Side-chain edits in an antibody Fv modeled against a RidA family protein

The site on this actinomycete RidA family protein posed a problem of mixed chemistry. Its helices and adjoining loops placed acidic and basic groups beside hydrophobic ones, so an antibody had to cover nonpolar surface while accommodating nearby charges. All structures and effects on binding were computational estimates, and none was checked by experiment.

Target sequence: MNRFINREGSDLARYGLSGGAVAGGLVFAAATARDPDTMVRDVAAVSISDETRICLERLEATLKREGCSFADVVKINCYLSEDSYRSEFWRTYDEIFVTSGDPAVRITQIVGIACECRVELDAIAVVPATV

Starting antibody: VH: QVQLQESGPGLVKPSETLSLTCTVSGFLSALSTLSWIRQPPGKGLEWIGYIYLSGSTRFHSPLKSRVTISVDTSKNQFSLKLSSVTAADTAVYYCAKSGFKYSSSGYLARAFDYWGQGTLVTVSS VL: DIQMTQSPSSLSASVGDRVTITCRASENINRQLAWYQQKQGKAPKLLLYAADNLEDGVPSRFSGSGSGTDYTLTISSLQPEDFATYFCQHGYDDQFTFGQGTKLEIK

Backbone model:
């Protein structure tokens, strides 16, 4: 059965959104650094590295609710609002997300991003087998 | 809630390698860093380096050539190796966790919110 | 590397006193500053982060201020359990440097 996930302290459903979903043994998760009260980029997202860390923290929070970690992610899409952000984004991402195991399938695209955000992520993880 | 505990030999001979393990219990976010920090007797604190769960490391520049930090995520352990030790390396060694903390002013900050109890390592013949 | 200089290096005070300890960074650290308390034989304990944010469980008599290069820890009414060594620490730019410490002793 499909399940839908929202981050604590966020009511994305009133905007027609879910922060995550579980279906068919997969977890689907999306993350931005948008402040849910102001609907613009969180003031803590000062640098691209800060914004990336916020996105990764929010992604991890959704994954954790389903017993997943970043090691369970098989696909991740990365969106940047300008190509000039790419080096700082990749450096921060690689430092935190990339493990010694097999890396996720990743693409990075340059696109307009809503709510004055500069970084946005969506990911697909596989729910771990129980032991 | 996170708990950290250092373990390893308390005595190391000069020119040998100091080797310590930190065991972590509780949840550790992939955004947290695990650091080694030392304090020579009667002196201040010196950050040695950190590691992410991903294995990415950063070191205090003066020590970089002698330091290795590693993580075994399957055991929730991370380790320090400091090569070619001298008496100047005698200190209490701490492991400590840092992660993101949000300020009321809208900044992300890093601080060491969880510490192990420390272990004295003496470098002597 | 960013250097952190604390003053004073030691301080004698009585219970009930207001004390201040200062920390100066060699360059702007954008409020990326934490304060720690260390009692004899114990690990440091986090008091404040981001210059002025009180860690959970820390008494409200502790406060912090500052920006740029200059930061201050204040204890508004010193208690017997506050006699300890205090360290500042920056976490700016993926480096961590501690001040040399300030020993607060009973007068």
């Amino acid at each position: 059965m499909n399940r839908f996930i929202n981050r604590e302290g966020s009511d994305l459903a009133r905007y027609g959104l879910s922060g995550g979903a579980v279906a068919g043994g997969l977890v689907f998760a999306a993350a931005t650094a948008r402040d849910p009260d102001t609907m613009v980029r969180d003031v803590a997202a000062v640098s691209i590295s800060d914004e990336t860390r916020i996105c990764l923290e929010r992604l991890e929070a959704t994954l954790k609710r389903e017993g997943c970690s970043f090691a369970d992610v098989v696909k991740i899409n990365c969106y940047l609002s300008e190509d000039s952000y790419r080096s700082e984004f990749w450096r921060t991402y690689d430092e935190i997300f990339v493990t010694s195991g097999d890396p996720a399938v990743r693409i990075t695209q340059i696109v307009g991003i809503a709510c004055e955000c500069r970084v946005e992520l969506d990911a697909i993880a596989v729910v771990p087998a129980t032991v | 809630q996170v708990q950290l505990q250092e373990s390893g030999p308390g005595l190391v001979k000069p020119s040998e390698t100091l080797s310590l393990t930190c065991t972590v219990s509780g949840f550790l976010s992939a955004l947290s860093t695990l650091s080694w920090i030392r304090q020579p007797p009667g002196k201040g604190l010196e950050w040695i380096g950190y590691i992410y769960l991903s294995g990415s490391t950063r070191f205090h520049s003066p020590l970089k050539s002698r330091v290795t930090i590693s993580v075994d995520t399957s055991k929730n352990q991370f380790s320090l190796k400091l090569s070619s030790v001298t008496a100047a390396d005698t200190a209490v060694y701490y492991c400590a966790k840092s992660g993101f903390k949000y300020s009321s002013s809208g900044y992300l900050a890093r601080a060491f919110d969880y510490w192990g109890q420390g272990t004295l390592v003496t470098v002597s013949s | 590397d960013i250097q952190m200089t604390q003053s004073p290096s030691s301080l004698s005070a009585s219970v009930g006193d207001r004390v201040t300890i200062t920390c100066r960074a060699s360059e702007n650290i954008n409020r990326q500053l934490a304060w720690y308390q260390q009692k004899q034989g114990k690990a440091p304990k986090l008091l404040l982060y981001a210059a002025d944010n009180l860690e959970d469980g820390v008494p409200s008599r502790f406060s912090g201020s500052g920006s740029g290069t200059d930061y201050t820890l204040t204890i508004s009414s010193l208690q017997p359990e506050d006699f300890a060594t205090y360290f500042c620490q920056h976490g700016y730019d993926d480096q961590f440097t501690f001040g040399q410490g300030t020993k607060l002793e009973i007068k």

Numbering ran sequentially along each chain, and antibody residues are marked heavy or light. Each variant was built on and compared with the baseline, the best design up to that point.

The variant carrying light p.Asp94Ser ranked far lower. This CDR-L3 aspartate had formed a salt bridge with target Arg53, although it also lay near the like charge of target Glu95. The serine variant had no reliable pose, suggesting that the charge pair helped position the starting antibody.

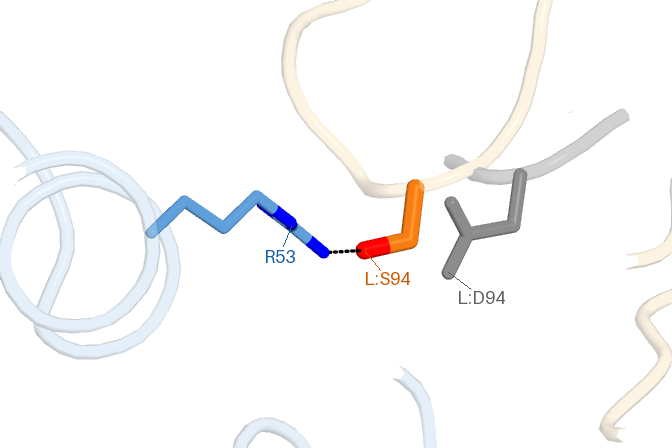
Light p.Asp94Ser beside target Arg53, with the old side chain gray, the new one orange and target residues blue. Each close-up shows one of several predicted models, with close polar atoms joined by dashes; a bond that most other predictions lack is treated as absent in the text.

With heavy p.Tyr52His, computed binding went down sharply. The CDR-H2 tyrosine had rested against target Glu95 and Ile96, whereas histidine yielded no dependable placement. A smaller, more polar ring probably covered this surface less well.

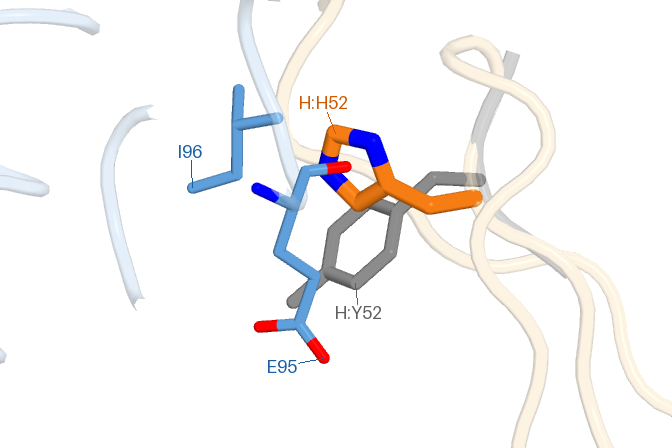
Heavy p.Tyr52His overlaid on the baseline pose, with target Glu95 and Ile96.

Heavy p.Leu31Arg with p.Gly106Phe made the antibody much less likely to bind, by the model. In CDR-H1, heavy Leu31 had nestled among target Arg53, Leu56, Glu57 and Ile96; in CDR-H3, heavy Gly106 had grazed target Val43 and Ala44. No convincing complex emerged. Either a charge in the partly hydrophobic pocket or a ring in place of glycine could have been responsible.

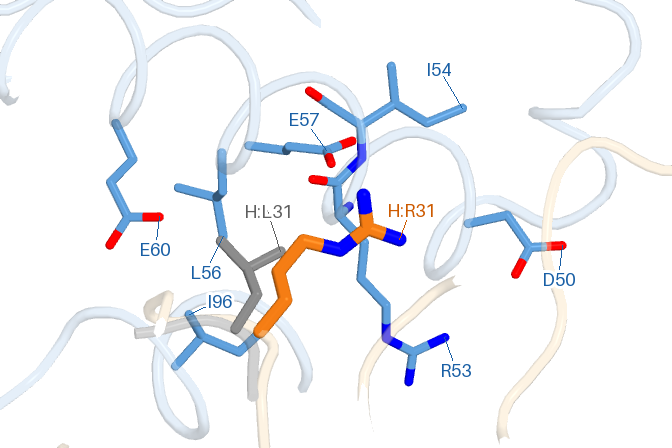
Heavy p.Leu31Arg overlaid on the baseline pose, with target Arg53, Leu56, Glu57 and Ile96.

Combining heavy p.Ala30Arg and p.Ser54Val was expected to hurt greatly. Heavy Ala30 had touched target Phe70 and hydrogen-bonded through its backbone to target Glu60, while heavy Ser54 in CDR-H2 had bonded to the backbone of target Glu95. The variant could not be placed reliably, perhaps because arginine crowded its site or because valine lacked a hydroxyl.

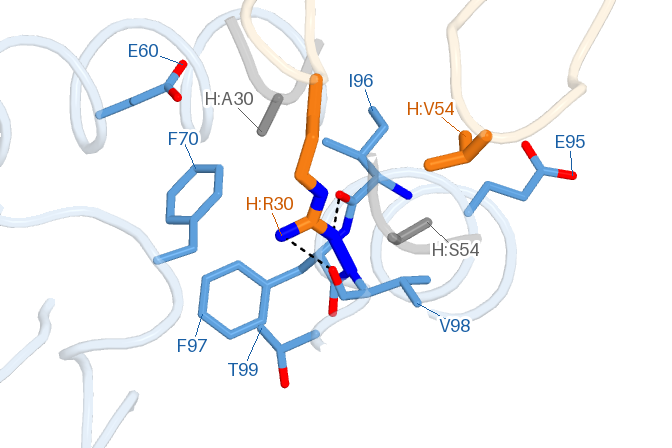
Heavy p.Ala30Arg and p.Ser54Val, with target Glu60, Phe70 and Glu95.

The pair heavy p.Leu53Gln and p.Tyr102Arg ranked higher. Heavy position 53 had no persistent target contact in either form. In CDR-H3, heavy Tyr102 had lain against target Ala44 and hydrogen-bonded to target Glu57; arginine instead formed a salt bridge with target Asp42, despite approaching target Arg58. Heavy Phe27 also gained packing against target Glu60. The new charge pair was a plausible cause, but neither edit was tested alone. Both entered the baseline.

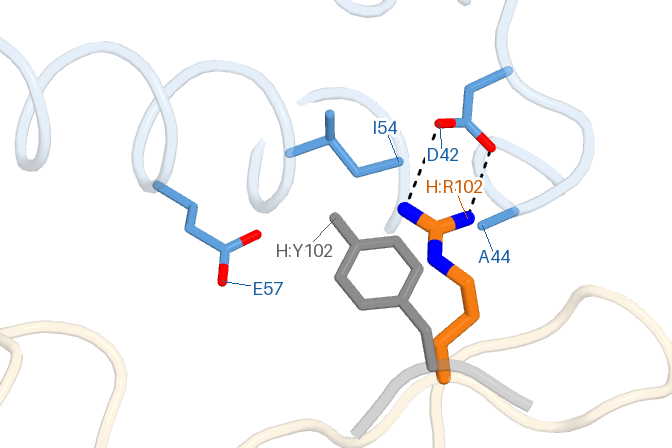
Heavy p.Tyr102Arg, with target Asp42, Ala44 and Glu57.

Computed binding fell with heavy p.Phe100Tyr and p.Arg102Asp. Tyrosine kept the CDR-H3 ring against target Arg53 and added a hydrogen bond to it. Aspartate, however, gave up the salt bridge to target Asp42 and sat near target Glu57, so repulsion may have outweighed the added bond.

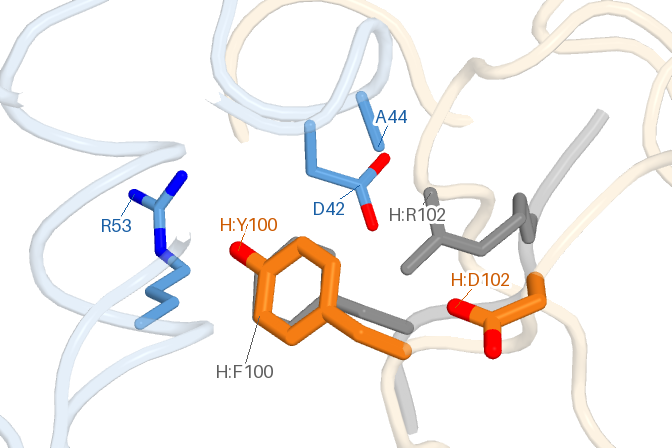
Heavy p.Arg102Asp and p.Phe100Tyr, with target Asp42, Ala44 and Arg53.

Heavy p.Leu31Thr together with light p.Asp94Pro ranked lower. The shorter threonine still reached target Glu57 and Ile96 but lost Arg53 and Leu56, presumably leaving the pocket underfilled. Proline made no lasting contact. In this baseline, light Asp94 already lacked its salt bridge and merely neighbored target Glu95, which may explain why this loss was milder than with serine.

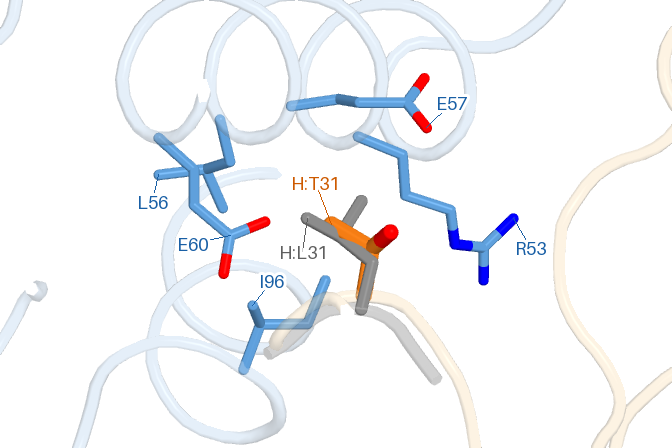
Heavy p.Leu31Thr, with target Arg53, Leu56, Glu57 and Ile96.

On its own, heavy p.Ser54Trp sent computed binding steeply down. The serine had hydrogen-bonded to the backbone of target Glu95, and tryptophan gave no trustworthy pose. The large ring probably could not reproduce that close polar contact.

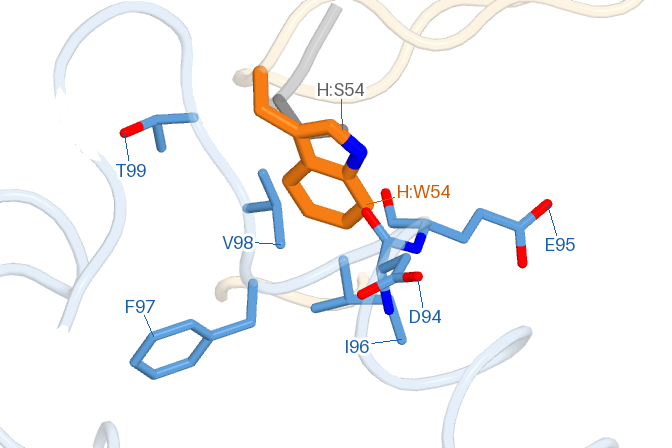
Heavy p.Ser54Trp overlaid on the baseline pose, with target Asp94 through Thr99.

Heavy p.Tyr50His and p.Gly106Met were together expected to hurt. Histidine lost the faint contact of this CDR-H2 tyrosine with target Glu95, and methionine, like glycine, only brushed target Val43 and Ala44. Elsewhere, heavy Arg102 gained a salt bridge to target Glu57, but heavy Phe27 left target Glu60 and heavy Arg110 approached target Arg53. These mixed shifts offered no single explanation.

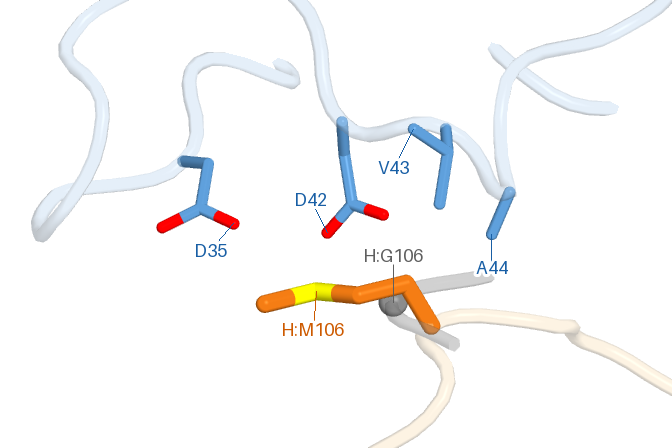
Heavy p.Gly106Met near target Val43 and Ala44, with the baseline antibody overlaid on the new pose.

A variant with heavy p.Tyr52Asp and p.Tyr107Asn ranked far lower. It lacked a reliable pose, having lost the ring that covered target Glu95 and Ile96 and a CDR-H3 ring that skimmed target Val46. As with histidine at heavy position 52, reduced packing was a likely factor, and aspartate could also have repelled target Glu95.

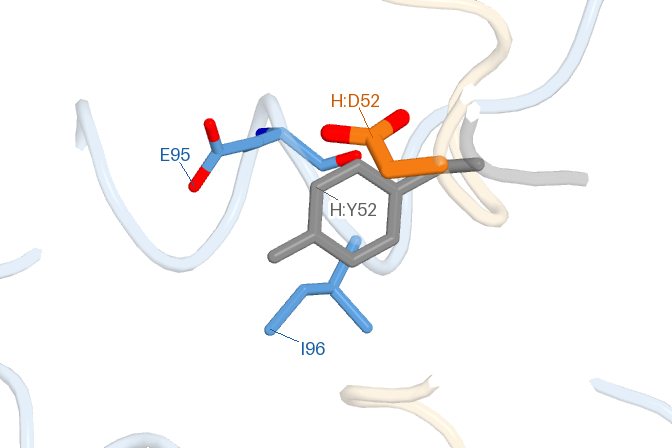
Heavy p.Tyr52Asp overlaid on the baseline pose, with target Glu95 and Ile96.

By the model, heavy p.Ser54His with p.Tyr107Arg was far less likely to bind. The edits replaced the hydroxyl bonded to the target Glu95 backbone and the ring near target Val46, and no credible pose remained. The serine's role made it the likelier cause, though the effects were not separated.

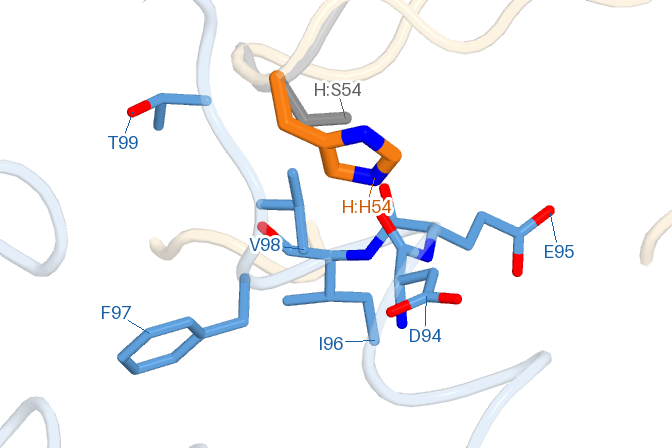
Heavy p.Ser54His overlaid on the baseline pose, with target Asp94 through Thr99.

Heavy p.Ser103Thr and p.Leu108Tyr, both in CDR-H3, left computed binding about level. Heavy position 103 stayed without a stable contact. Tyrosine kept the leucine's packing on target Ala44 and extended it to Ile54, but heavy Arg110 moved near target Arg53, possibly offsetting the gain. The baseline was retained.

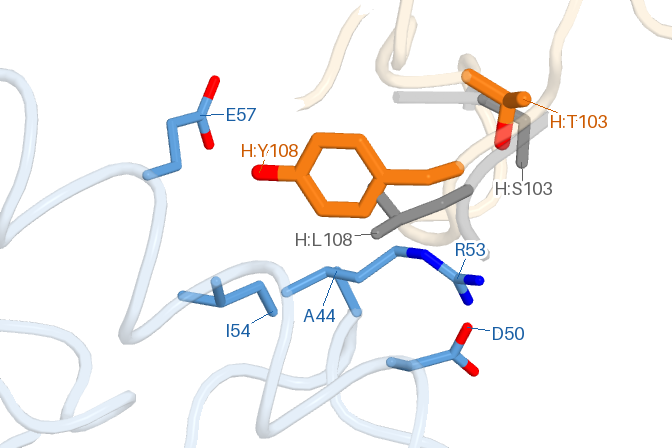
Heavy p.Leu108Tyr and p.Ser103Thr, with target Ala44, Arg53 and Ile54.

The edit heavy p.Ser29Ala was expected to hurt severely. It removed only the CDR-H1 hydroxyl that had hydrogen-bonded to target Glu60, yet the model no longer settled on a pose. That bond therefore appeared to be an anchor.

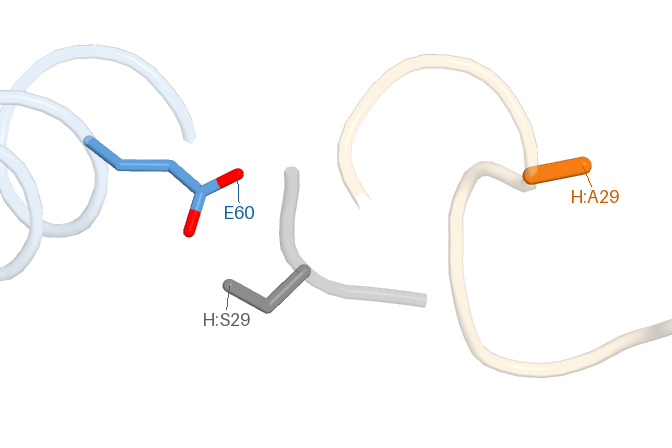
Heavy p.Ser29Ala overlaid on the baseline pose, with target Glu60.

Heavy p.Leu31Phe plus p.Phe100Thr ranked much lower. At heavy position 31, phenylalanine reached target Glu60 and Phe70 but left Arg53, which threonine at heavy position 100 also failed to touch. Although heavy Tyr52 gained a hydrogen bond to target Arg53, heavy Ser29 lost its bond to target Glu60, and heavy Phe27 lost target Glu60 and Lys64. The larger ring may have displaced CDR-H1, with the missing CDR-H3 ring adding to the cost.

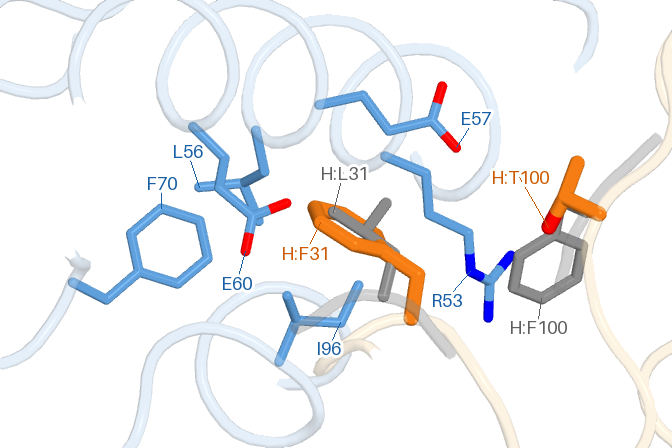
Heavy p.Leu31Phe and p.Phe100Thr, with target Arg53, Leu56, Glu60 and Phe70.

With heavy p.Ser98Ala, computed binding went up. Neither residue at this CDR-H3 position held a steady target contact, so the contacts did not explain the gain; an effect on loop shape was one possibility. The edit was carried into the baseline.

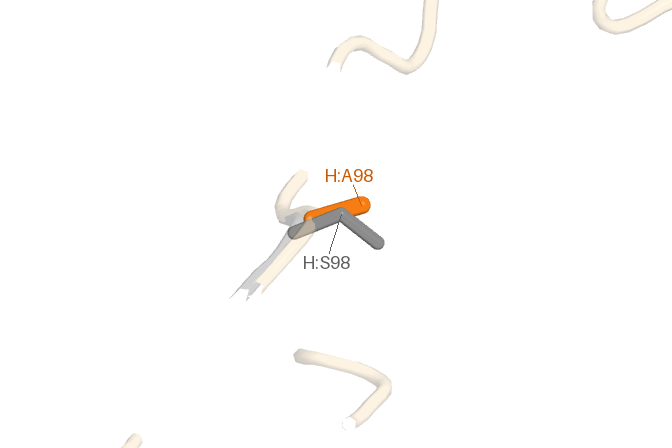
Heavy p.Ser98Ala, with no target residue close enough to be drawn.

The combination of heavy p.Ser54Gln and p.Leu108Asn was less likely to bind, by the model. Glutamine bonded to the backbone of target Asp94 instead of Glu95 and lay against Glu95 and Ile96. Asparagine traded packing on target Ala44 and Asp50 for hydrogen bonds to them. Heavy Arg102 gained contacts, including a salt bridge to target Glu57, but heavy Gly106 lost a backbone bond with target Ala44. The new polar contacts, which carry a cost in displaced water, apparently did not repay the losses.

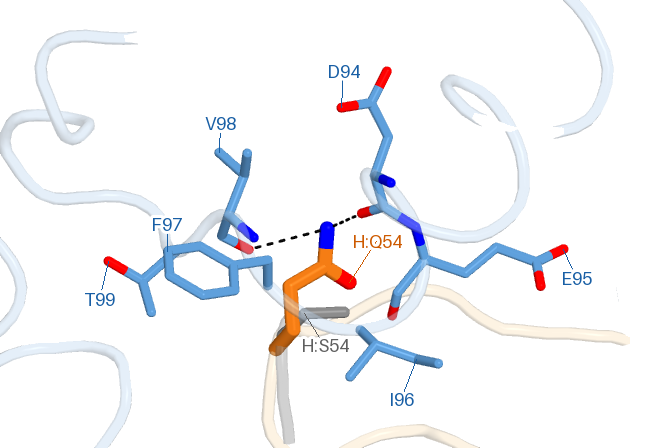
Heavy p.Ser54Gln, with target Asp94, Glu95 and Ile96.

Heavy p.Ser54Tyr with p.Leu108Met ranked lower. Tyrosine gave up the bond to the target Glu95 backbone, instead hydrogen-bonding to target Ser69 and Thr99 and packing against Ala71 and Phe97. Methionine retained target Ala44 but lost Asp50. A large residue could thus be placed at heavy position 54, suggesting that the serine's particular bond mattered more than size alone.

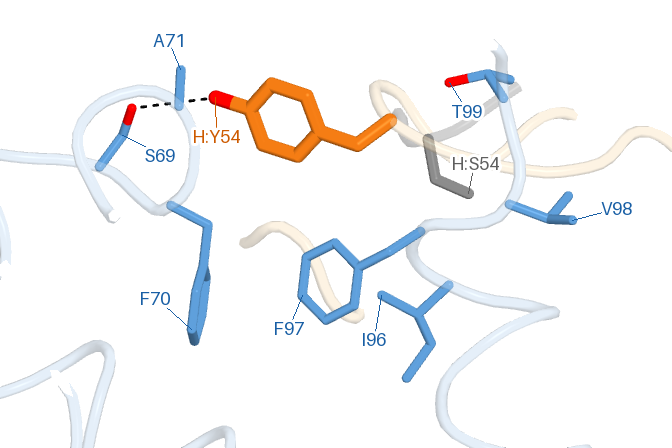
Heavy p.Ser54Tyr, with target Ser69, Ala71, Phe97 and Thr99.

The best design carried heavy p.Leu53Gln, p.Ser98Ala and p.Tyr102Arg. It ranked far higher than the starting antibody, and its predicted interface was moderately confident.

Final antibody: VH: QVQLQESGPGLVKPSETLSLTCTVSGFLSALSTLSWIRQPPGKGLEWIGYIYQSGSTRFHSPLKSRVTISVDTSKNQFSLKLSSVTAADTAVYYCAKAGFKRSSSGYLARAFDYWGQGTLVTVSS VL: DIQMTQSPSSLSASVGDRVTITCRASENINRQLAWYQQKQGKAPKLLLYAADNLEDGVPSRFSGSGSGTDYTLTISSLQPEDFATYFCQHGYDDQFTFGQGTKLEIK

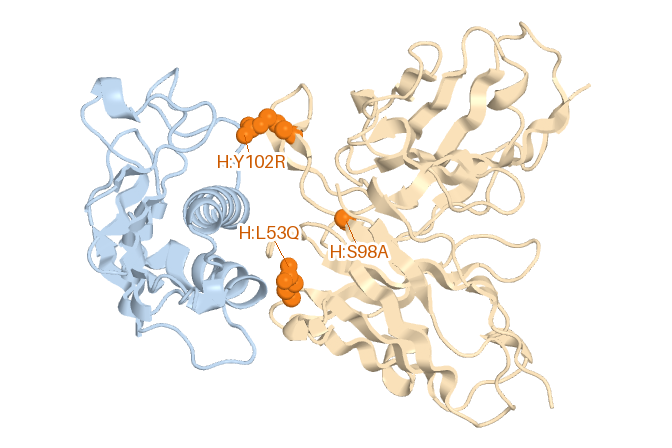
The final complex, with the target pale blue, the antibody pale orange and the side chains that differ from the start as orange spheres.

The predictions favored an interface carried by the heavy chain, with serines at heavy positions 29 and 54 bonding to target Glu60 and the Glu95 backbone. They favored leucine at heavy position 31 against target Leu56 and Ile96, tyrosine at heavy position 52 over target Glu95 and Ile96, and an aromatic ring at heavy position 100 against target Arg53. On evidence from paired edits, heavy position 102 suited a positive charge near target Asp42, and heavy position 108 suited leucine or tyrosine against target Ala44. Alanine was preferred to serine at heavy position 98, and light Asp94 was best retained. The changes to avoid were removing either anchoring hydroxyl, resizing or charging heavy Leu31, shrinking heavy Tyr52, and placing an acid near target Glu57 or Glu95 at heavy positions 102 or 52.